# Designing an antibody against a PRC-barrel protein

The target is a PRC-barrel domain-containing protein from Archaeoglobi.

Target sequence: MEMICKFVVKDGKIIGESIDVFENNLIVKSGSDFIGIPLESVVEVDKERITVKDFDESLAKEVGKKWMVEKSKPVSLEELEKMGL

Starting antibody Fv, with heavy and light chains each numbered sequentially: VH: DVQLQESGPSLVKPSQTLSLTCSVTGDSLSAFGESWIRKFPGNRLEYMGYVDVDPDTDYNPSLKSRISITRDTSKNQYYLDLNSVTTEDTATYYCANEFRSYWGQGTLVTVSA VL: DIVLTQSPATLSVTPGNSVSLSCRASQSSGFFLHWYQQKSHESPRLLIKYGYMTKSGIPSRFRGRGRGTRFRLSINSVETEDFGMYFCQQEGPSPDTFGGGTKLEIK

The two are predicted to dock like this:
Amino acid sequence: MEMICKFVVKDGKIIGESIDVFENNLIVKSGSDFIGIPLESVVEVDKERITVKDFDESLAKEVGKKWMVEKSKPVSLEELEKMGL
Amino acid sequence: DVQLQESGPSLVKPSQTLSLTCSVTGDSLSAFGESWIRKFPGNRLEYMGYVDVDPDTDYNPSLKSRISITRDTSKNQYYLDLNSVTTEDTATYYCANEFRSYWGQGTLVTVSA
Amino acid sequence: DIVLTQSPATLSVTPGNSVSLSCRASQSSGFFLHWYQQKSHESPRLLIKYGYMTKSGIPSRFRGRGRGTRFRLSINSVETEDFGMYFCQQEGPSPDTFGGGTKLEIK
């Protein structure tokens, strides 16, 4: 089941959009913030939504920061050319 | 599922305020913010701004002195006001949800004396 | 503002052939690039989010790739319904910006 580009719902409230999976966490964009929700907190996945149960919010923010650092690592011109870019 | 529709005047005179409404129907997911995007003649798209549910706003700096985006949650409506228009504001105006996965059909607004 | 440069401006193709559309950013956007299709008299249609994430319901012949400042949208075996405008859009430092578009037309 696709885990990305879905609305993430907690307690009936949409908290963001899933944008990646990283180290067993669902990365969620919430406004300008990024958080990582453990995949074990995912209760249900359907066509448009992912429902999650409670998770540690401070740890989720730390995971989001780690993901952003990893995503921002530079890519060489040679590597881009190998990707056909 | 979710439908957005722009409404408002198709003709506005220079120096007036352009006022448009975006009506959201269908799914009750009005918990998302809404944005306004316009398309100029010549196929150039411009992000205008956004209002979220908190309600915080973000405006394109090129418009920030003239633009206001507001919402009425009881009506599921969002509003664009653009002050002091000129002929350069002639465009097709679109509303879209925060994630741009749903768009209205667009409304052409002509600014002409 | 981040400037997005799309190339080519116009791409003529015979249905059944494959194409690749380019979008280049003036600086890194951190991979927050989106692709839209807009046919005549229609609203923009979201195809690809975050460089590679195909929106639900989009045919698998559409594929996105990209890293850093360089992004491409591929359409394998172009169908007649695919002709129209294609725009990239950057979501990162405010404001969001769009590329100038690539017109995909029948050869």

Every structure and effect described here comes from a computer prediction of the interface, not from a measurement.

## 1. What does light G30A do?

The prediction is essentially unchanged, so the starting design stays. Light Gly30, in CDR-L1, has no steady contact, whereas alanine rests against the target's Met68 and hydrogen-bonds through its backbone to Ser72. The pose also shifts, separating light Phe32 from Met68 and breaking heavy Asp27's salt bridge to the target's Arg49. These changes may cancel out.

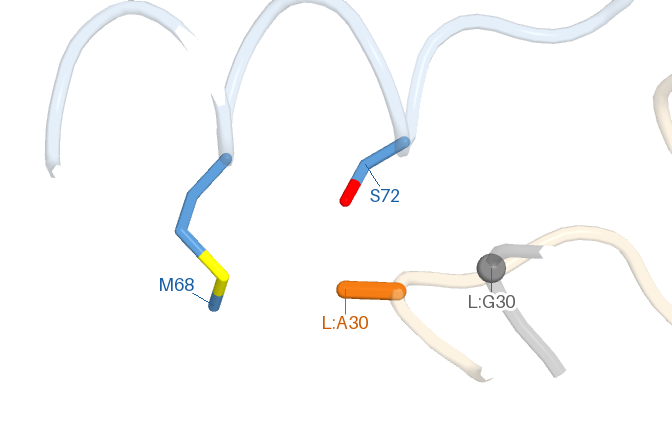
Light G30A near Met68 and Ser72, with the old side chain in gray, the new one in orange and target residues in blue. Only one of the repeated predictions is pictured each time, with dashes for its possible hydrogen bonds; some don't hold up in repeat predictions, and the text doesn't count them.

## 2. How do heavy D27Q and light Y50Q fare together?

They bring a predicted loss and are dropped. Heavy Asp27, in CDR-H1, gives up the charge that pairs with the target's Arg49, and light Tyr50, in CDR-L2, gives up the ring that lies against the target's Ile19. Either could matter, but the mutant's placement is too uncertain to tell.

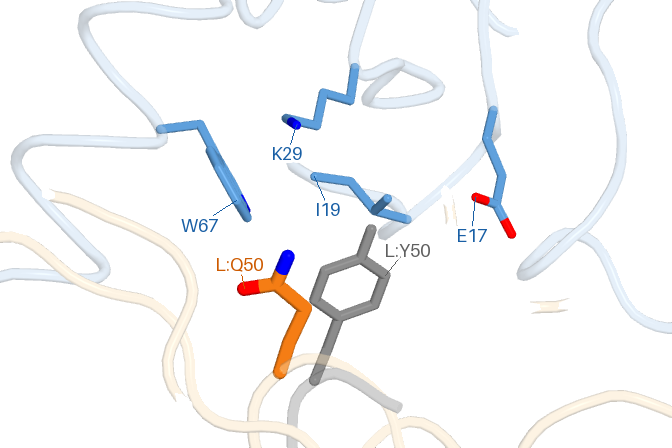
Light Y50Q with the target's Glu17, Ile19, Lys29 and Trp67.

## 3. What happens with light M53L?

The prediction holds about level, and methionine stays. Light Met53, in CDR-L2, touches the target's Ile4. Leucine is similarly hydrophobic and might do the same job, though no reliable pose is available to show it.

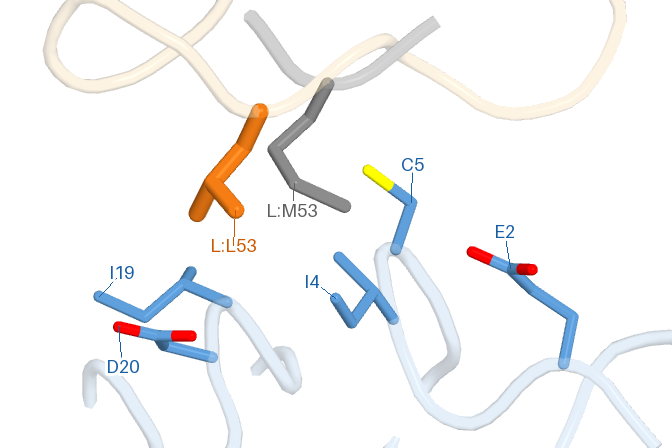
Light M53L with the target's Glu2, Ile4 and Cys5.

## 4. What is the effect of light Y50F?

There is no clear predicted change, and tyrosine is kept. Phenylalanine lacks the hydroxyl but retains the ring that meets the target's Ile19. The hydroxyl therefore seems dispensable in this design, although the mutant's contacts are uncertain.

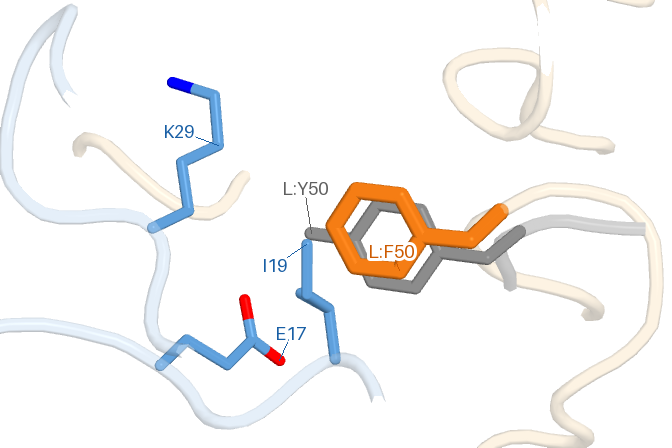
Light Y50F with the target's Glu17, Ile19 and Lys29.

## 5. Where do heavy F99Y and light F31D lead?

They lead to a predicted gain and become part of the best design so far. In CDR-H3, heavy Tyr99 keeps phenylalanine's contacts with the target's Phe7, Gly16 and Glu17, reaches Ile14, and hydrogen-bonds to the Gly16 backbone. In CDR-L1, light Asp31 replaces a ring that has no steady partner and forms a salt bridge with the target's Lys71.

Light Phe32, Tyr50 and Met53 also pick up the target's Ile19, Glu17 and Glu2, respectively. Both mutations supply a well-matched polar partner, so the credit cannot be divided.

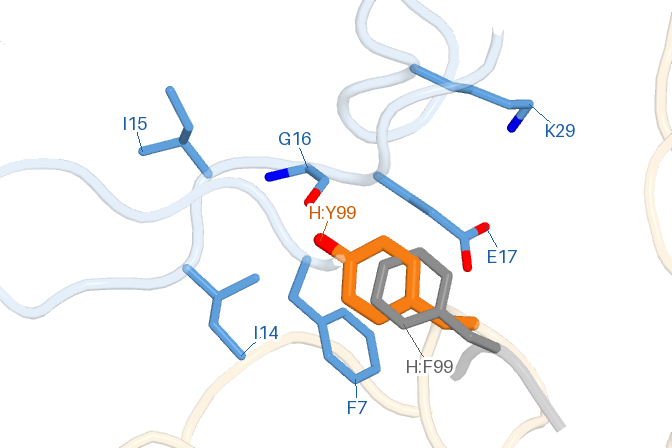
Heavy F99Y with the target's Phe7, Ile14, Gly16 and Glu17.

## 6. What comes of heavy L29Y with light Y50R?

The result is a predicted loss, and neither is kept. Heavy Leu29, in CDR-H1, sits against the target's Ile14, where tyrosine may be too bulky. Light Tyr50 now hydrogen-bonds to the target's Glu17 and lies against Ile19, a double role that arginine may fill poorly. Without a dependable pose, both ideas remain guesses.

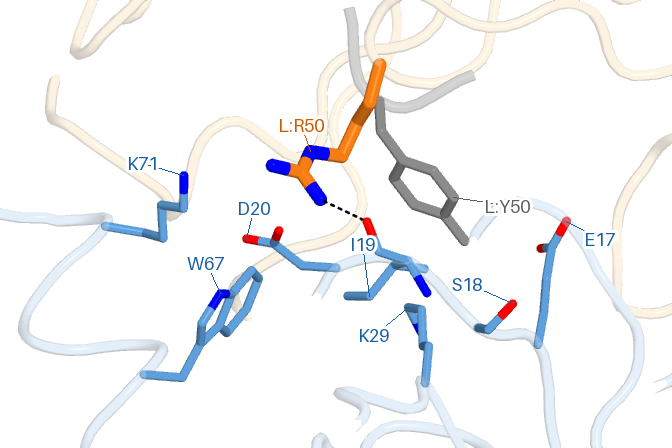
Light Y50R with the target's Glu17, Ile19 and Lys29.

## 7. How about heavy F32Y and E98N with light D31T and E91D?

This set is discarded after a predicted loss. Beforehand, heavy Phe32 contacts the target's Ile14 and heavy Glu98 grazes its Gly31. Light Asp31 and Glu91 form salt bridges with the target's Lys71 and Lys29. Threonine cannot make the first bridge, and the shorter aspartate may miss the second, but the mutant's pose is too doubtful to single out a cause.

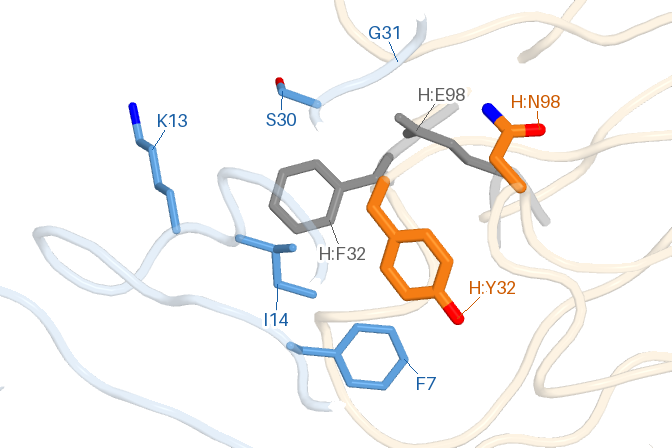
Heavy F32Y and E98N with the target's Phe7, Ile14 and Gly31.

## 8. What do light G30A, F32M, E91D and G92F do together?

They produce a large predicted gain, and all four are carried forward. Two glycines without steady contacts acquire side chains: light Ala30 meets the target's Met68 and Lys71, while light Phe92, in CDR-L3, settles against its Phe34 and Met68. Light Met32 keeps phenylalanine's contacts with the target's Ile19 and Phe34 but trades Trp67 for Lys29. Light Tyr50 adds the target's Cys5.

Light Asp91 only brushes Lys29, losing the salt bridge that glutamate makes. Better coverage of the hydrophobic patch around Phe34 and Met68 plausibly outweighs this. No single mutation can take the credit, and G30A alone is neutral in round 1.

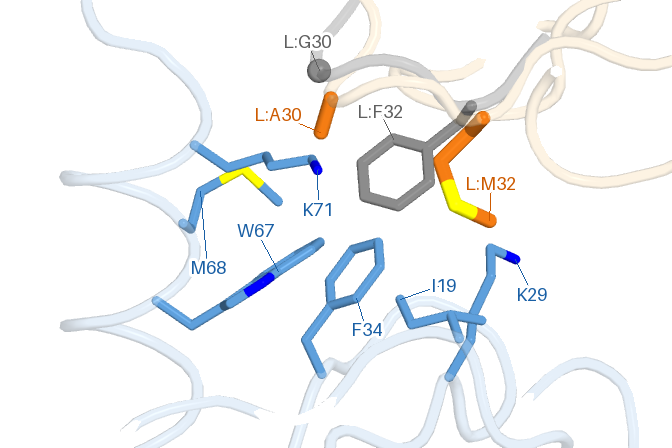
Light F32M and G30A with the target's Ile19, Lys29, Phe34, Trp67, Met68 and Lys71.

## 9. What follows from light M53E and F92I?

A predicted loss follows, so both are set aside. Light Met53 touches the target's Glu2, Ile4 and Cys5, whereas glutamate keeps only Cys5 and puts a negative charge near Glu2. Light Ile92 still reaches the target's Phe34 and Met68 and adds Lys29. Light Asp91 gains a salt bridge to Lys29, while light Asp31 stops packing against Lys71. Repulsion at position 53 is a plausible cause, though losing the ring at 92 may contribute.

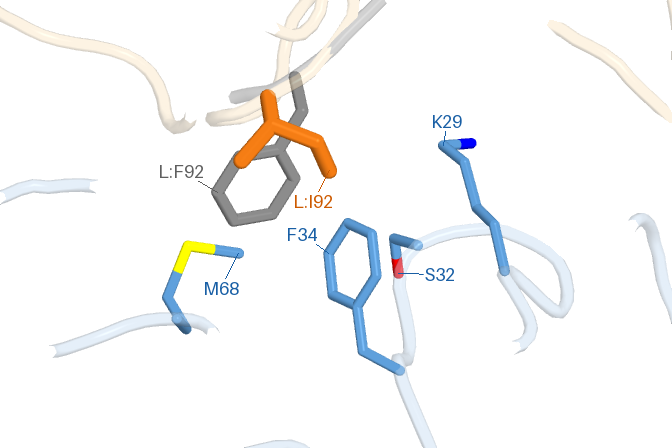
Light F92I with the target's Lys29, Phe34 and Met68.

## 10. What does heavy A31S change?

It changes little in the prediction, and alanine remains. Heavy Ala31, in CDR-H1, rests on the target's Ile14, which the more polar serine hardly reaches. This small contact appears to contribute little.

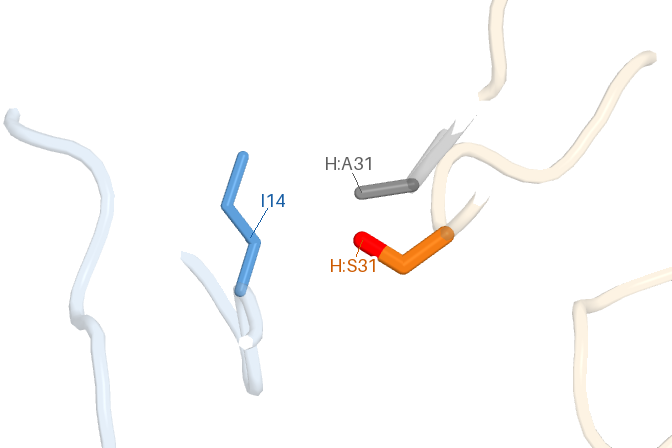
Heavy A31S with the target's Ile14.

## 11. How does the design respond to light Y50Q and D91R?

It suffers a large predicted loss, and the pair is dropped. Light Gln50 keeps the target's Ile19 but loses tyrosine's contacts with Cys5 and Glu17, including the hydrogen bond. Light Arg91 puts a positive charge beside the target's Lys29, where aspartate offers a negative one. Light Asp31 and Arg72 also stop packing against the target's Lys71 and Leu85. Lost coverage and repulsion may both be at work.

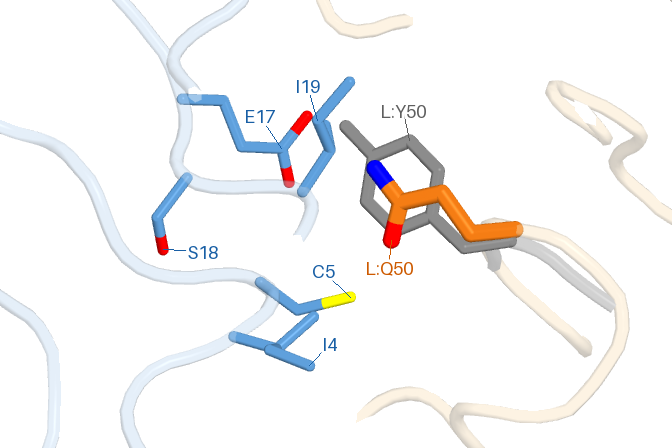
Light Y50Q with the target's Cys5, Glu17 and Ile19.

## 12. What about light Y50W and D91W?

These also give a large predicted loss and go no further. Light Trp50 contacts only the target's Ile19, giving up Cys5 and Glu17, so an aromatic ring alone may not be enough. Light Trp91 packs against the target's Lys29 and Phe34, more than aspartate does, but light Met32 loses Lys29. The bulky rings may disturb the surrounding fit.

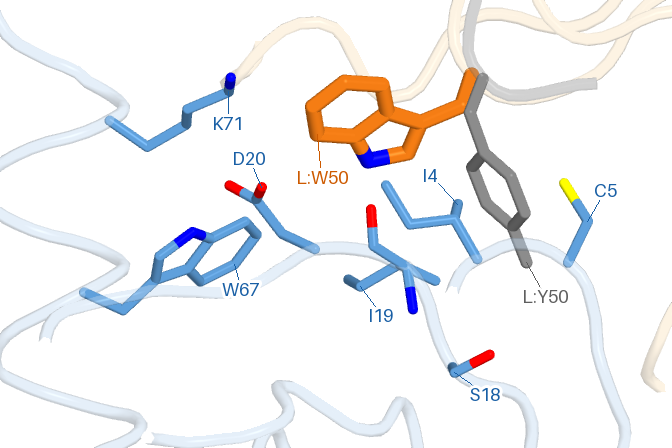
Light Y50W with the target's Ile4, Cys5 and Ile19.

## 13. What is the result of light D31Y?

It is a predicted loss, so aspartate stays. Light Tyr31 still lies against the target's Lys71 but cannot form aspartate's salt bridge. Because this is the only mutation, it suggests that charge matters here more than bulk.

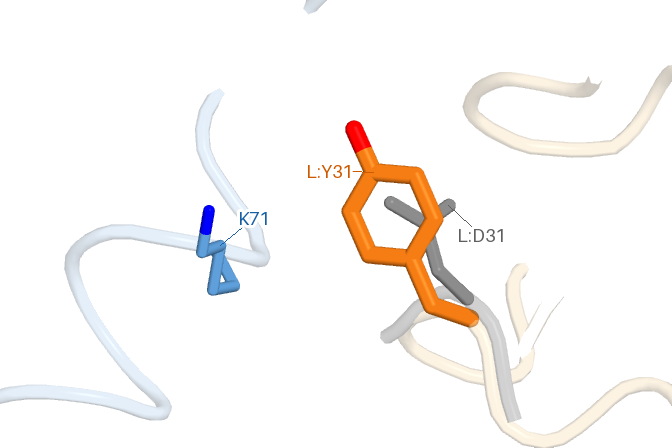
Light D31Y with the target's Lys71.

## 14. How do heavy A31V, F32Y and E98D fare with light Y50T?

The four give a predicted loss and are not retained. Heavy Val31 preserves the contact with the target's Ile14, and heavy Tyr32 preserves those with Phe7 and Ile14. Heavy Asp98 loses a marginal touch on the target's Gly31. Light Thr50 keeps the target's Ile19 but loses Cys5 and Glu17, and light Ala30 slips off Met68. Position 50 shows the biggest change in contacts, making it the likeliest cause.

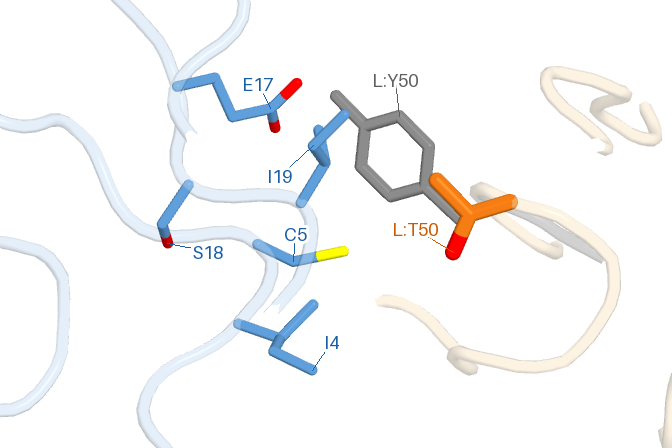
Light Y50T with the target's Cys5, Glu17 and Ile19.

## 15. What does light P93E bring?

It brings a predicted gain and joins the best design so far. Neither proline nor glutamate makes a steady target contact at this CDR-L3 position. Elsewhere, light Ser28 hydrogen-bonds to the backbone of the target's Lys71 and touches Ser72, and light Arg67 forms a salt bridge with its Glu79.

Meanwhile, heavy Tyr99, light Ala30 and light Asp31 stop packing against the target's Gly16, Met68 and Lys71, respectively. Removing proline may let the loop settle differently, but the contacts do not directly explain the gain.

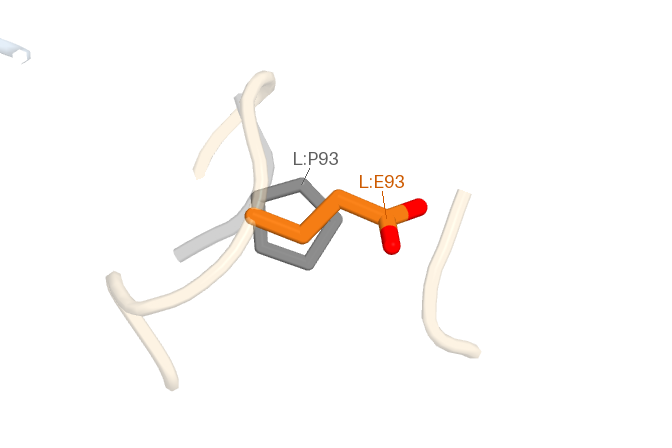
Light P93E, with no target residue close enough to be drawn.

## 16. What happens when heavy Y50D joins light K49L, Y50R and Y52M?

The outcome is a large predicted loss, and the set is rejected. In CDR-H2, heavy Asp50 loses tyrosine's contact with the target's Gly31 and its hydrogen bond to the Ser32 backbone. Light Leu49, in the framework, keeps the target's Cys5 but lacks lysine's salt bridge to Glu17. Light Arg50 forms its own bridge to Glu17 and keeps Cys5 and Ile19, yet both it and light Met52 lose the target's Ile4.

Heavy Tyr99 regains the target's Gly16, but light Ala30, Met53 and Arg67 lose its Trp67, Glu2 and Leu80, respectively. A replacement salt bridge apparently cannot offset so much lost packing.

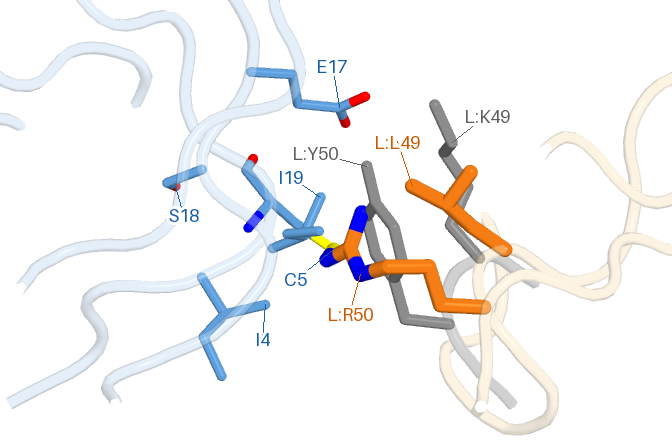
Light Y50R and K49L with the target's Ile4, Cys5, Glu17 and Ile19.

## What does this target want from a binder?

The best design overall comes from round 15, with a confidently modelled interface and a large predicted gain over the start. It carries heavy F99Y and light G30A, F31D, F32M, E91D, G92F and P93E.

Final sequences: VH: DVQLQESGPSLVKPSQTLSLTCSVTGDSLSAFGESWIRKFPGNRLEYMGYVDVDPDTDYNPSLKSRISITRDTSKNQYYLDLNSVTTEDTATYYCANEYRSYWGQGTLVTVSA VL: DIVLTQSPATLSVTPGNSVSLSCRASQSSADMLHWYQQKSHESPRLLIKYGYMTKSGIPSRFRGRGRGTRFRLSINSVETEDFGMYFCQQDFESPDTFGGGTKLEIK

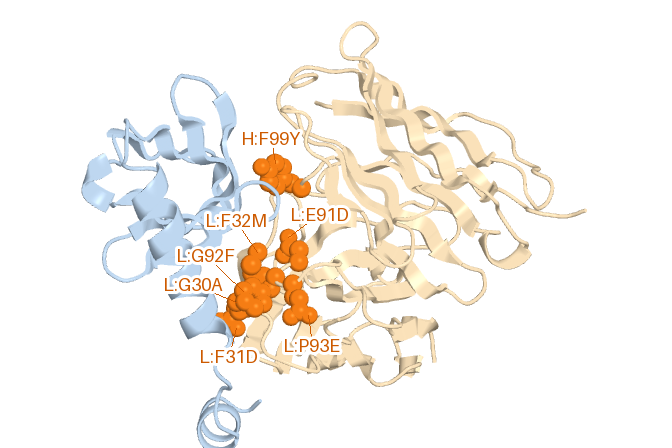
The final complex, with the target in pale blue, the binder in pale orange and side chains that differ from the start as orange spheres.

The predictions favor aromatic and hydrophobic side chains over the target's strands and neighboring helix. Heavy Phe32 and Tyr99 cover its Phe7, light Met32 and Phe92 share its Phe34, and a small alanine at light 30 fits against its Trp67 and Lys71. Tyrosine at light 50 spans the target's Ile4, Cys5, Glu17 and Ile19, supported by light Tyr52 and Met53. Only phenylalanine, tried early, replaces it without a predicted loss, though the other substitutions all come with additional mutations.

Around this core, the predictions favor matched polar partners: light Lys49 for the target's Glu17, heavy Tyr50 and light Ser28 for its backbone, and an acid at light 31 near its Lys71. Light framework Arg65, Arg67 and Arg70 hold the target's C-terminal end, although no round changes them. Light 93 does better as glutamate than as proline, apparently indirectly.

The changes to avoid, judging from mutations tried in combination, are a negative charge at light 53 near the target's Glu2, a positive or very bulky residue at light 91 near its Lys29, and stripping away the tyrosines that line the interface.